# Designing a minibinder against a bacterial polyketide cyclase family protein

The target is a bacterial protein of the polyketide cyclase / dehydrase and lipid transport family, or possibly one domain of it.

Target sequence: MIRTPWTRTPAGARRARRPRQFRRVTTTGPAAVDVAWARYADLRLWPRWAPQIRAVEAPRRRLRAGLRGVVHAPLGLRVPFVVEEVDDAARTWRWTVRVAGTAVSMTHDLTATPRGTRAGLTVHGPAVVALAYRLPARVALRRLCRAHL

Its site includes a helix bearing both nonpolar side chains and arginines, neighbouring loops and strands, and an arginine-rich N-terminal region. The binder has 92 residues and meets this surface mainly through its helices 1 and 3.

Starting binder: DDDDDDRDDDRDDLDVLAEFGAMYLSIVIVLSALDIKNSKLRDKLHKELMKAAKKLIKAADDGDSEEIEEIMEDAMDRAEDIVEKYLKKKDQ

Backbone model:
């Protein structure tokens, strides 16, 4: 009888996945904070600054808590979403999307700066998603904060 | 009889596929949005993707699932740096 200890793991433990992660992206740009906020608030503008969004299917164009819709992403991917919270005064909002049955939560924040806006995005979800989304998110936040779309 | 569990190898292969696919999709989205004609940006990002793929395959062969996630993290950090430097140059 031959046994290989390094390949024997307890049932269940050997299939443990990395915990869900929080990953954050920030950028700055010259847009005034109210201009950047308006770009979040109008769903028709999302494809203009977010490279991961080709179109948005929703019953309303104004961002609000409880809004449900579908983001049309590249490669024909359809990503259902729900807007969880919108705080116009704090310039924060949070939404949840579903990717392959798994929820990914994203919290957006804007802060006025002397030269424009600092935009932040915090992603909470599976490790692979939280890590990989940082790349298109950085481009999106940079575009969100441009002087002009 | 050898009671090695081939399922650990299959899991690592699935993790590699997921990590490579996520990085690949992220890079494709960025290139499509920024400047697909910029061969220097494309070549730098492609090089990072291929470096990561080689490391991911080796980590899966070694059965080191924690290393798989570390490889992805490092590769995405380098890709972000490449894109950030490109964006700063374009603003000039």
């Amino acid at each position: 009888m031959i046994r290989t200890p390094w390949t024997r793991t307890p049932a269940g433990a050997r299939r443990a996945r990395r915990p869900r992660q929080f990953r954050r992206v920030t950028t700055t740009g010259p847009a005034a904070v109210d201009v950047a906020w308006a770009r979040y608030a109008d769903l028709r503008l999302w494809p203009r600054w977010a490279p991961q969004i080709r179109a948005v299917e929703a019953p309303r164009r104004r961002l609000r808590a409880g809004l449900r819709g579908v983001v049309h992403a590249p490669l024909g991917l359809r990503v259902p979403f729900v807007v969880e919270e919108v705080d116009d005064a704090a310039r924060t909002w949070r939404w949840t999307v579903r990717v392959a049955g798994t929820a990914v939560s994203m919290t957006h924040d804007l802060t006025a700066t002397p030269r424009g806006t600092r935009a932040g995005l915090t992603v909470h979800g599976p490790a692979v998603v939280a890590l990989a989304y940082r790349l298109p998110a950085r481009v999106a936040l940079r575009r969100l904060c441009r002087a002009h779309l | 009889d050898d009671d090695d569990d081939d399922r650990d190898d299959d899991r690592d292969d699935l993790d590699v596929l997921a990590e490579f696919g996520a990085m690949y999709l992220s890079i494709v989205i960025v290139l499509s949005a920024l400047d697909i004609k910029n061969s220097k940006l494309r070549d730098k990002l492609h090089k990072e993707l291929m470096k990561a793929a080689k490391k991911l395959i080796k980590a899966a062969d070694d059965g080191d699932s924690e290393e798989i996630e570390e490889i992805m993290e490092d590769a995405m950090d380098r890709a972000e740096d490449i894109v950030e430097k490109y964006l700063k140059k374009k603003d000039q």

All structures and outcomes here come from computation, so they are plausible predictions that no measurement has checked. Each design edits the template, meaning the best binder so far.

## The target's N-terminal region

Q: What happens on changing Glu69 to Lys in binder helix 3?

A: The edit is predicted to be severely damaging. Glu69 lies against target Arg18 and forms a salt bridge with it, whereas the lysine design has no reliable modelled placement. Turning an attraction into a repulsion is the likely cause.

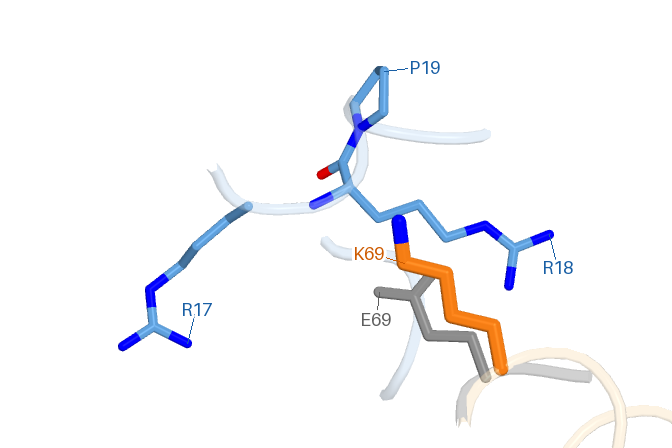
Glu69 to Lys, overlaid on the earlier pose, with the old side chain gray, the new one orange, and target Arg17, Arg18 and Pro19 blue. Dashes in these pictures mark polar contacts in a single prediction; only those that persist from model to model count as bonds in the text.

Q: How does Arg11 to Glu, in helix 1, fare?

A: It is predicted to strengthen binding, and this design becomes the template. Arg11 hydrogen-bonds to the backbone of target Arg15, but also brings like charges together. Glu11 only grazes target Arg17, so relief from repulsion seems to outweigh the lost bond.

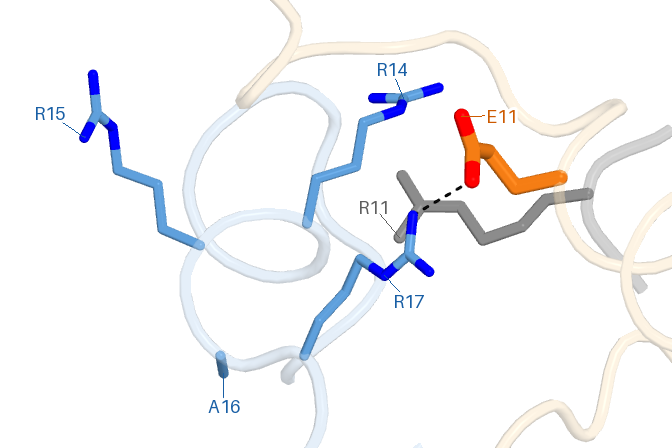
Arg11 to Glu beside target Arg14, Arg15, Ala16 and Arg17.

## The helical face and its margins

Q: What follows from combining Ser26 to Thr in helix 1 with Glu66 to Pro in helix 3?

A: The design scores far below the template. Ser26 hydrogen-bonds to the backbone of target Ala132 and rests on Leu135, while Glu66 brushes target Arg18. With both edits, no dependable complex emerges. Threonine's extra methyl may crowd the interface and proline may disrupt the helix, but their effects cannot be separated.

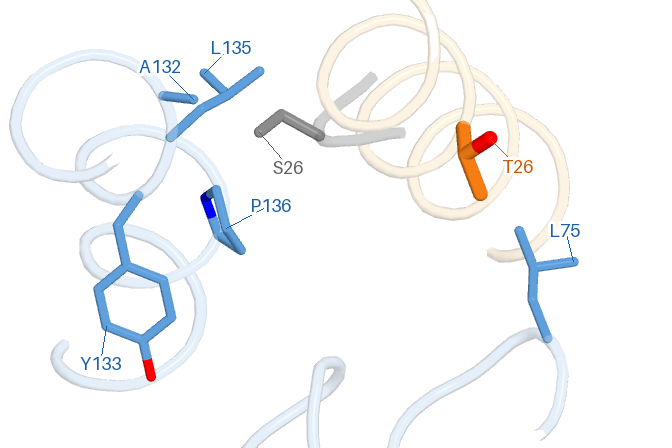
Ser26 to Thr, overlaid on the earlier pose, near target Ala132, Leu135 and Pro136.

Q: What about Glu66 to His with Ala79 to Pro, both in helix 3?

A: This pair is predicted to bind much more weakly. In the template, Glu66 hardly reaches target Arg18 and Ala79 sits against target Leu135; the edited binder's position is uncertain. Proline lacks the backbone hydrogen that a helix uses, making it a suspect, though histidine may contribute.

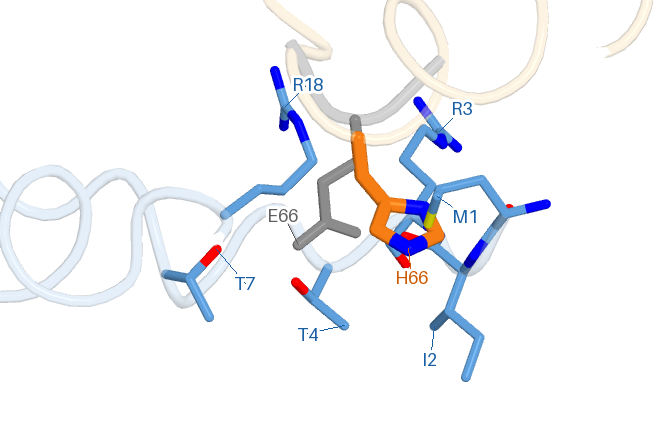
Glu66 to His, overlaid on the earlier pose, near target Met1, Thr4, Thr7 and Arg18.

Q: How does the binder respond to Ile27 to His plus Ile29 to Met in helix 1?

A: It is predicted to bind far worse. Ile29 nestles against target Pro51, Gln52 and Pro74, and Ile27 skims target Leu135. The new design cannot be placed with confidence. A polar ring near leucine, a flexible chain replacing a branched one, or both could be responsible.

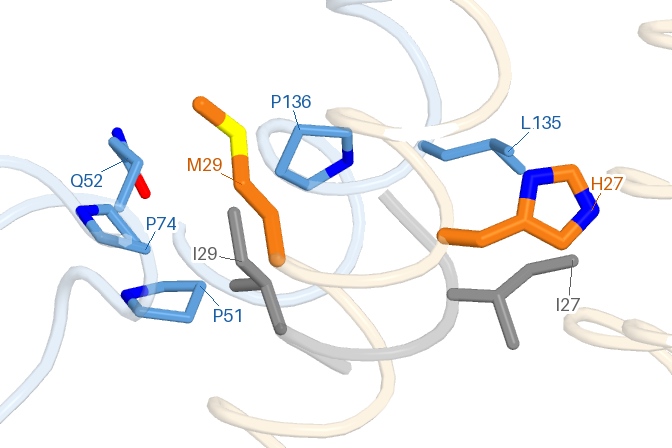
Ile27 to His and Ile29 to Met with target Pro51, Gln52, Pro74 and Leu135.

Q: What is the effect of Glu70 to Asn in helix 3?

A: The edit is predicted to weaken binding. Neither side chain keeps a lasting contact with the target, so direct contacts do not explain it. The binder does shift, and losing negative charge near so many arginines might matter.

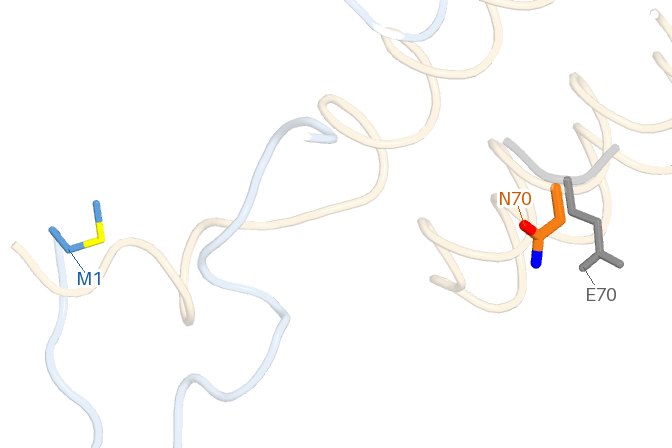
Glu70 to Asn with target Met1.

## Along binder helix 3

Q: Near the binder's C-terminus, what does Asp91 to Asn do?

A: This design scores below the template. Asp91 forms a salt bridge with target Arg142, while the similarly sized but neutral asparagine finds no steady partner. Elsewhere, binder Glu19 pairs with target Arg18 and binder Met76 meets Leu131, but binder Met72 leaves Val128. The gains apparently fail to cover the losses.

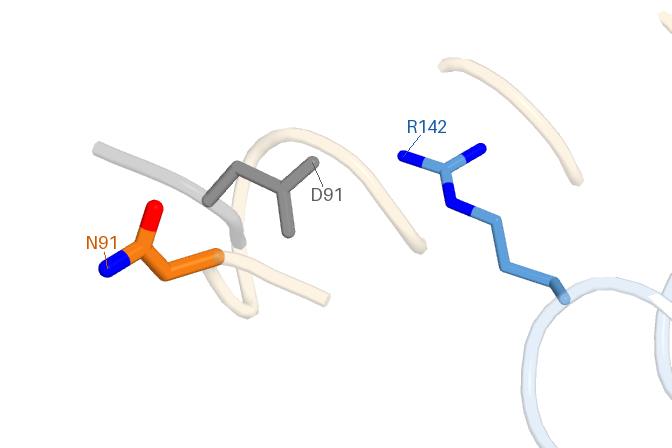
Asp91 to Asn beside target Arg142.

Q: How does Glu73 to Arg in helix 3 fare alongside Ser26 to Thr?

A: The combination is predicted to be highly damaging. Glu73 forms a salt bridge with target Arg23 and leans on Leu131, and Ser26 bonds to the target backbone at Ala132. No trustworthy arrangement remains after editing. Arg73 could repel target Arg23, but Thr26 is common to this design and an earlier poor one, so neither edit can take sole blame.

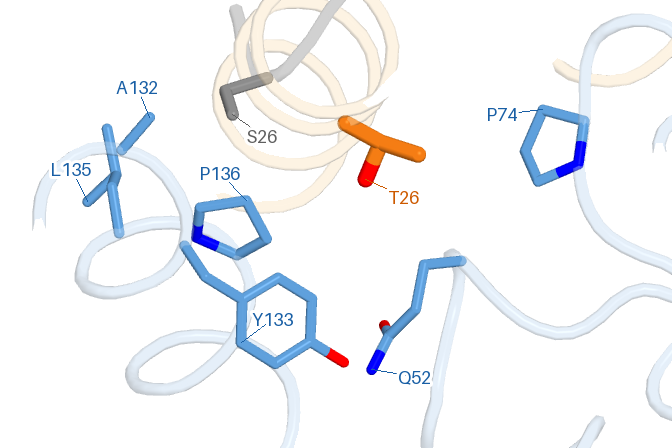
Ser26 to Thr among target Gln52, Pro74, Ala132 and Leu135.

Q: What comes of Lys88 to Asp, late in helix 3?

A: The binder is predicted to bind more tightly, and Asp88 joins the template. Lys88 makes only glancing contact with target Arg142, whereas aspartate forms a salt bridge with it, probably the main benefit. The backbone of binder Leu87 also bonds to that arginine, while binder Glu19 and Met76 gain contacts with target Arg18 and Leu131, respectively.

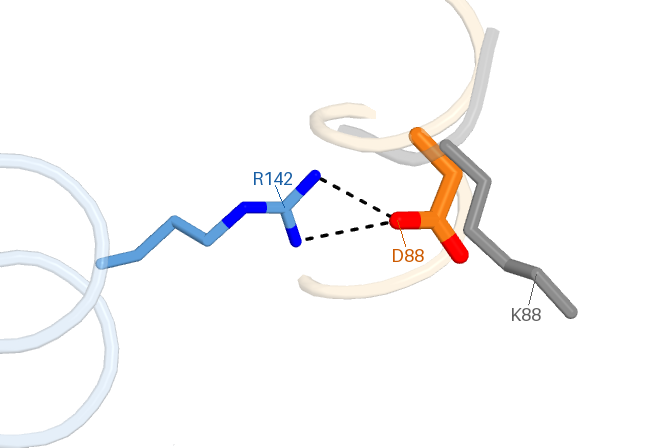
Lys88 to Asp beside target Arg142.

## Binder helix 1 and the tip of helix 3

Q: What does Asp15 to Trp do in helix 1?

A: It is predicted to be tolerated, scoring about level, and the template stays. Asp15 has no persistent partner in this template. Tryptophan lies against target Arg18, but the binder shifts and its Glu19 loses the salt bridge to that arginine, so the effects may cancel.

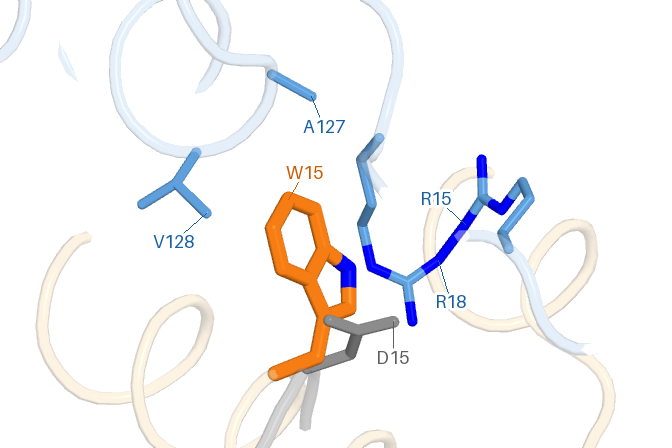
Asp15 to Trp with target Arg15, Arg18, Ala127 and Val128.

Q: How does Ile29 to Leu, further along that helix, compare?

A: The leucine design is predicted to bind worse. Both side chains touch target Gln52 and Pro74, but leucine trades Pro51 for Pro136. Since the two are isomers, the position of the branch seems to matter here.

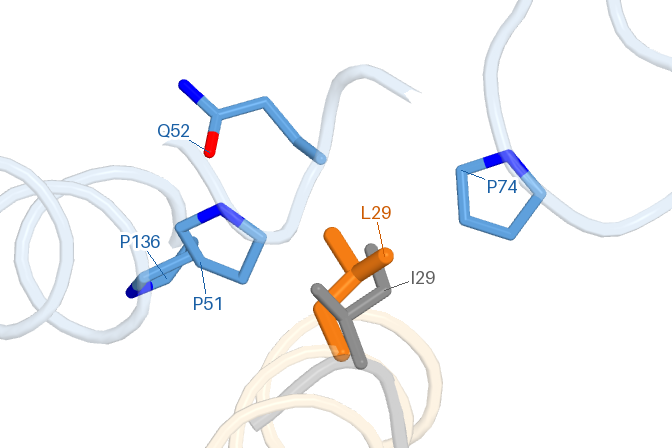
Ile29 to Leu among target Pro51, Gln52, Pro74 and Pro136.

Q: What is the result of Asp91 to Glu at the tip of helix 3?

A: Predicted binding is essentially unchanged, and the template keeps Asp91. Glutamate preserves the salt bridge to target Arg142, and binder Asp8 gains one to target Arg14. Together with the asparagine design, this suggests that charge matters more than length at position 91.

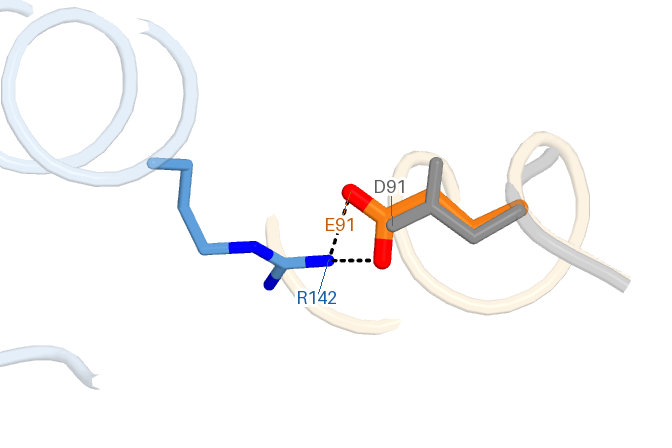
Asp91 to Glu beside target Arg142.

Q: And Val30 to Asp, in helix 1?

A: This edit is predicted to weaken binding greatly. Val30 fits against target Leu135, Pro136 and Val139, while the aspartate design yields no convincing complex. Burying a carboxylate there would probably strip away its water without supplying a polar partner.

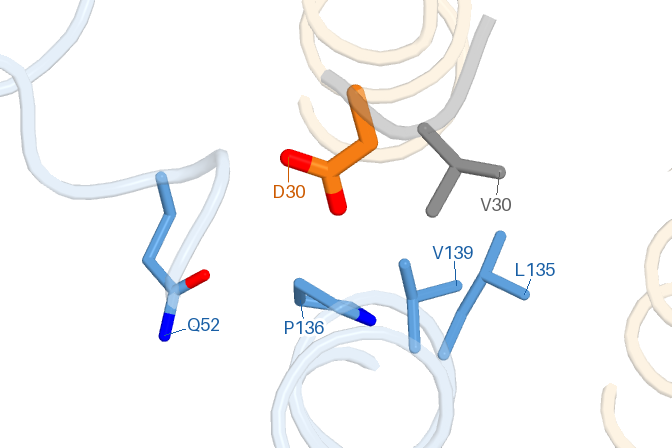
Val30 to Asp among target Gln52, Leu135, Pro136 and Val139.

## The middle of helix 3 and the interface rim

Q: What happens with Glu80 to Ile in helix 3?

A: The edit is predicted to be advantageous and enters the template. Glu80 forms salt bridges with target Arg134 and Arg138 and touches Leu135. Isoleucine gives up the bridges but lies against those same residues, plausibly because an arginine's hydrocarbon stem offers nonpolar surface.

Other changes may contribute. Binder Asp12 pairs with target Arg14, and binder Glu73 gains a backbone hydrogen bond to Arg134. Meanwhile, binder Leu34, Met76 and Ala79 lose their respective contacts with target Val139, Leu131 and Leu135.

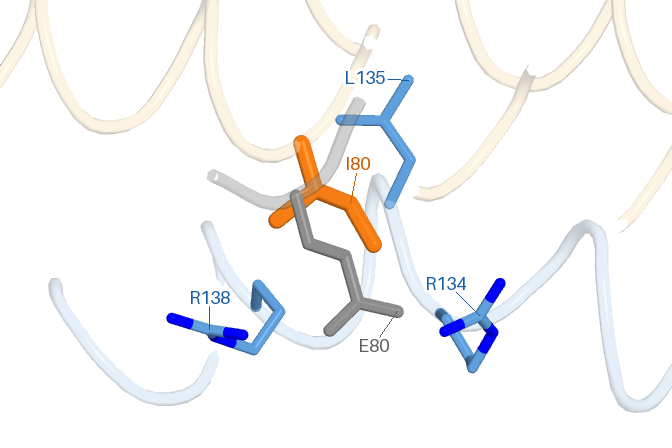
Glu80 to Ile with target Arg134, Leu135 and Arg138.

Q: How does Gly63 to Arg, in a binder loop, turn out?

A: It scores about the same as the template and is not carried forward. Glycine scarcely meets target Arg14, and arginine makes no lasting contact, so the added charge probably stays clear of the interface.

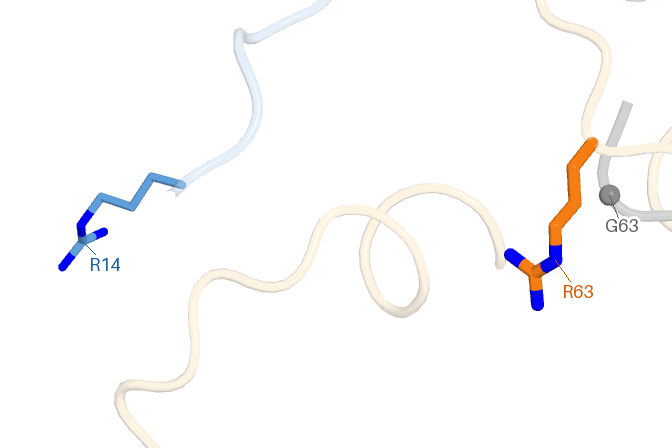
Gly63 to Arg with target Arg14.

Q: What results from Ala33 to Gly in helix 1 with Glu73 to Ser in helix 3?

A: The design scores above the template and replaces it. Ala33 rests on target Pro51, while glycine only brushes Pro51 and Arg54. Ser73 gives up glutamate's contacts with target Arg23 and Leu131, keeps the backbone hydrogen bond to Arg134, and bonds to that arginine through its hydroxyl too.

Binder Ile27, Val28 and Leu34 now settle against target Leu135, Leu75 and Pro51, respectively, although binder Ile29 leaves Pro51 and Asp12 loses its bridge to Arg14. Smaller side chains may let the helices reseat, but neither edit is tested alone.

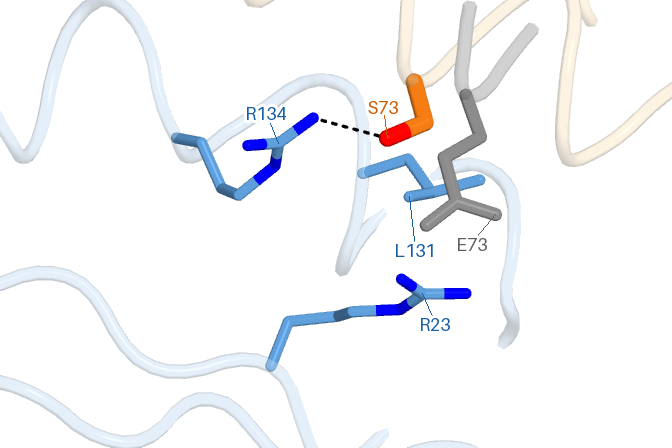
Glu73 to Ser with target Arg23, Leu131 and Arg134.

## The whole interface

The best design carries Arg11 to Glu, Ala33 to Gly, Glu73 to Ser, Glu80 to Ile and Lys88 to Asp. It is predicted to bind far better than the starting binder, with a confidently modelled interface.

Final binder: DDDDDDRDDDEDDLDVLAEFGAMYLSIVIVLSGLDIKNSKLRDKLHKELMKAAKKLIKAADDGDSEEIEEIMSDAMDRAIDIVEKYLDKKDQ

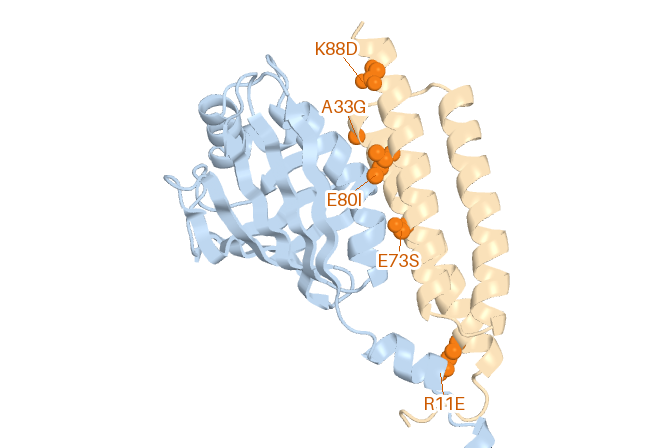
The final complex, with the target pale blue, the binder pale orange, and side chains that differ from the start as orange spheres.

The predictions favor a nonpolar centre on the binder. Ile27, Val30, Ile80 and Val83 gather around target Leu135, while binder Met72 and Met76 cover target Val128, Leu131 and Ala132. Isoleucine is preferred to leucine at binder position 29. Small polar binder residues supply hydrogen bonds: Ser26 to target Ala132, Ser32 to Arg54, and Ser73, favored in company with Gly33, to Arg134.

Around this centre, the predictions favor acids. Binder Asp77 pairs with target Arg134, Glu84 with Arg138, and Asp88 and either acid at 91 with Arg142. Glutamate also suits binder positions 11, 69 and 70, with Glu69 finally bonding to target Gln21. The predictions argue against positive charge facing the target's arginines, an acid at position 30, and neutralizing positions 70 or 91. Prolines within helix 3 and threonine at 26 also look risky, though that evidence comes only from paired edits.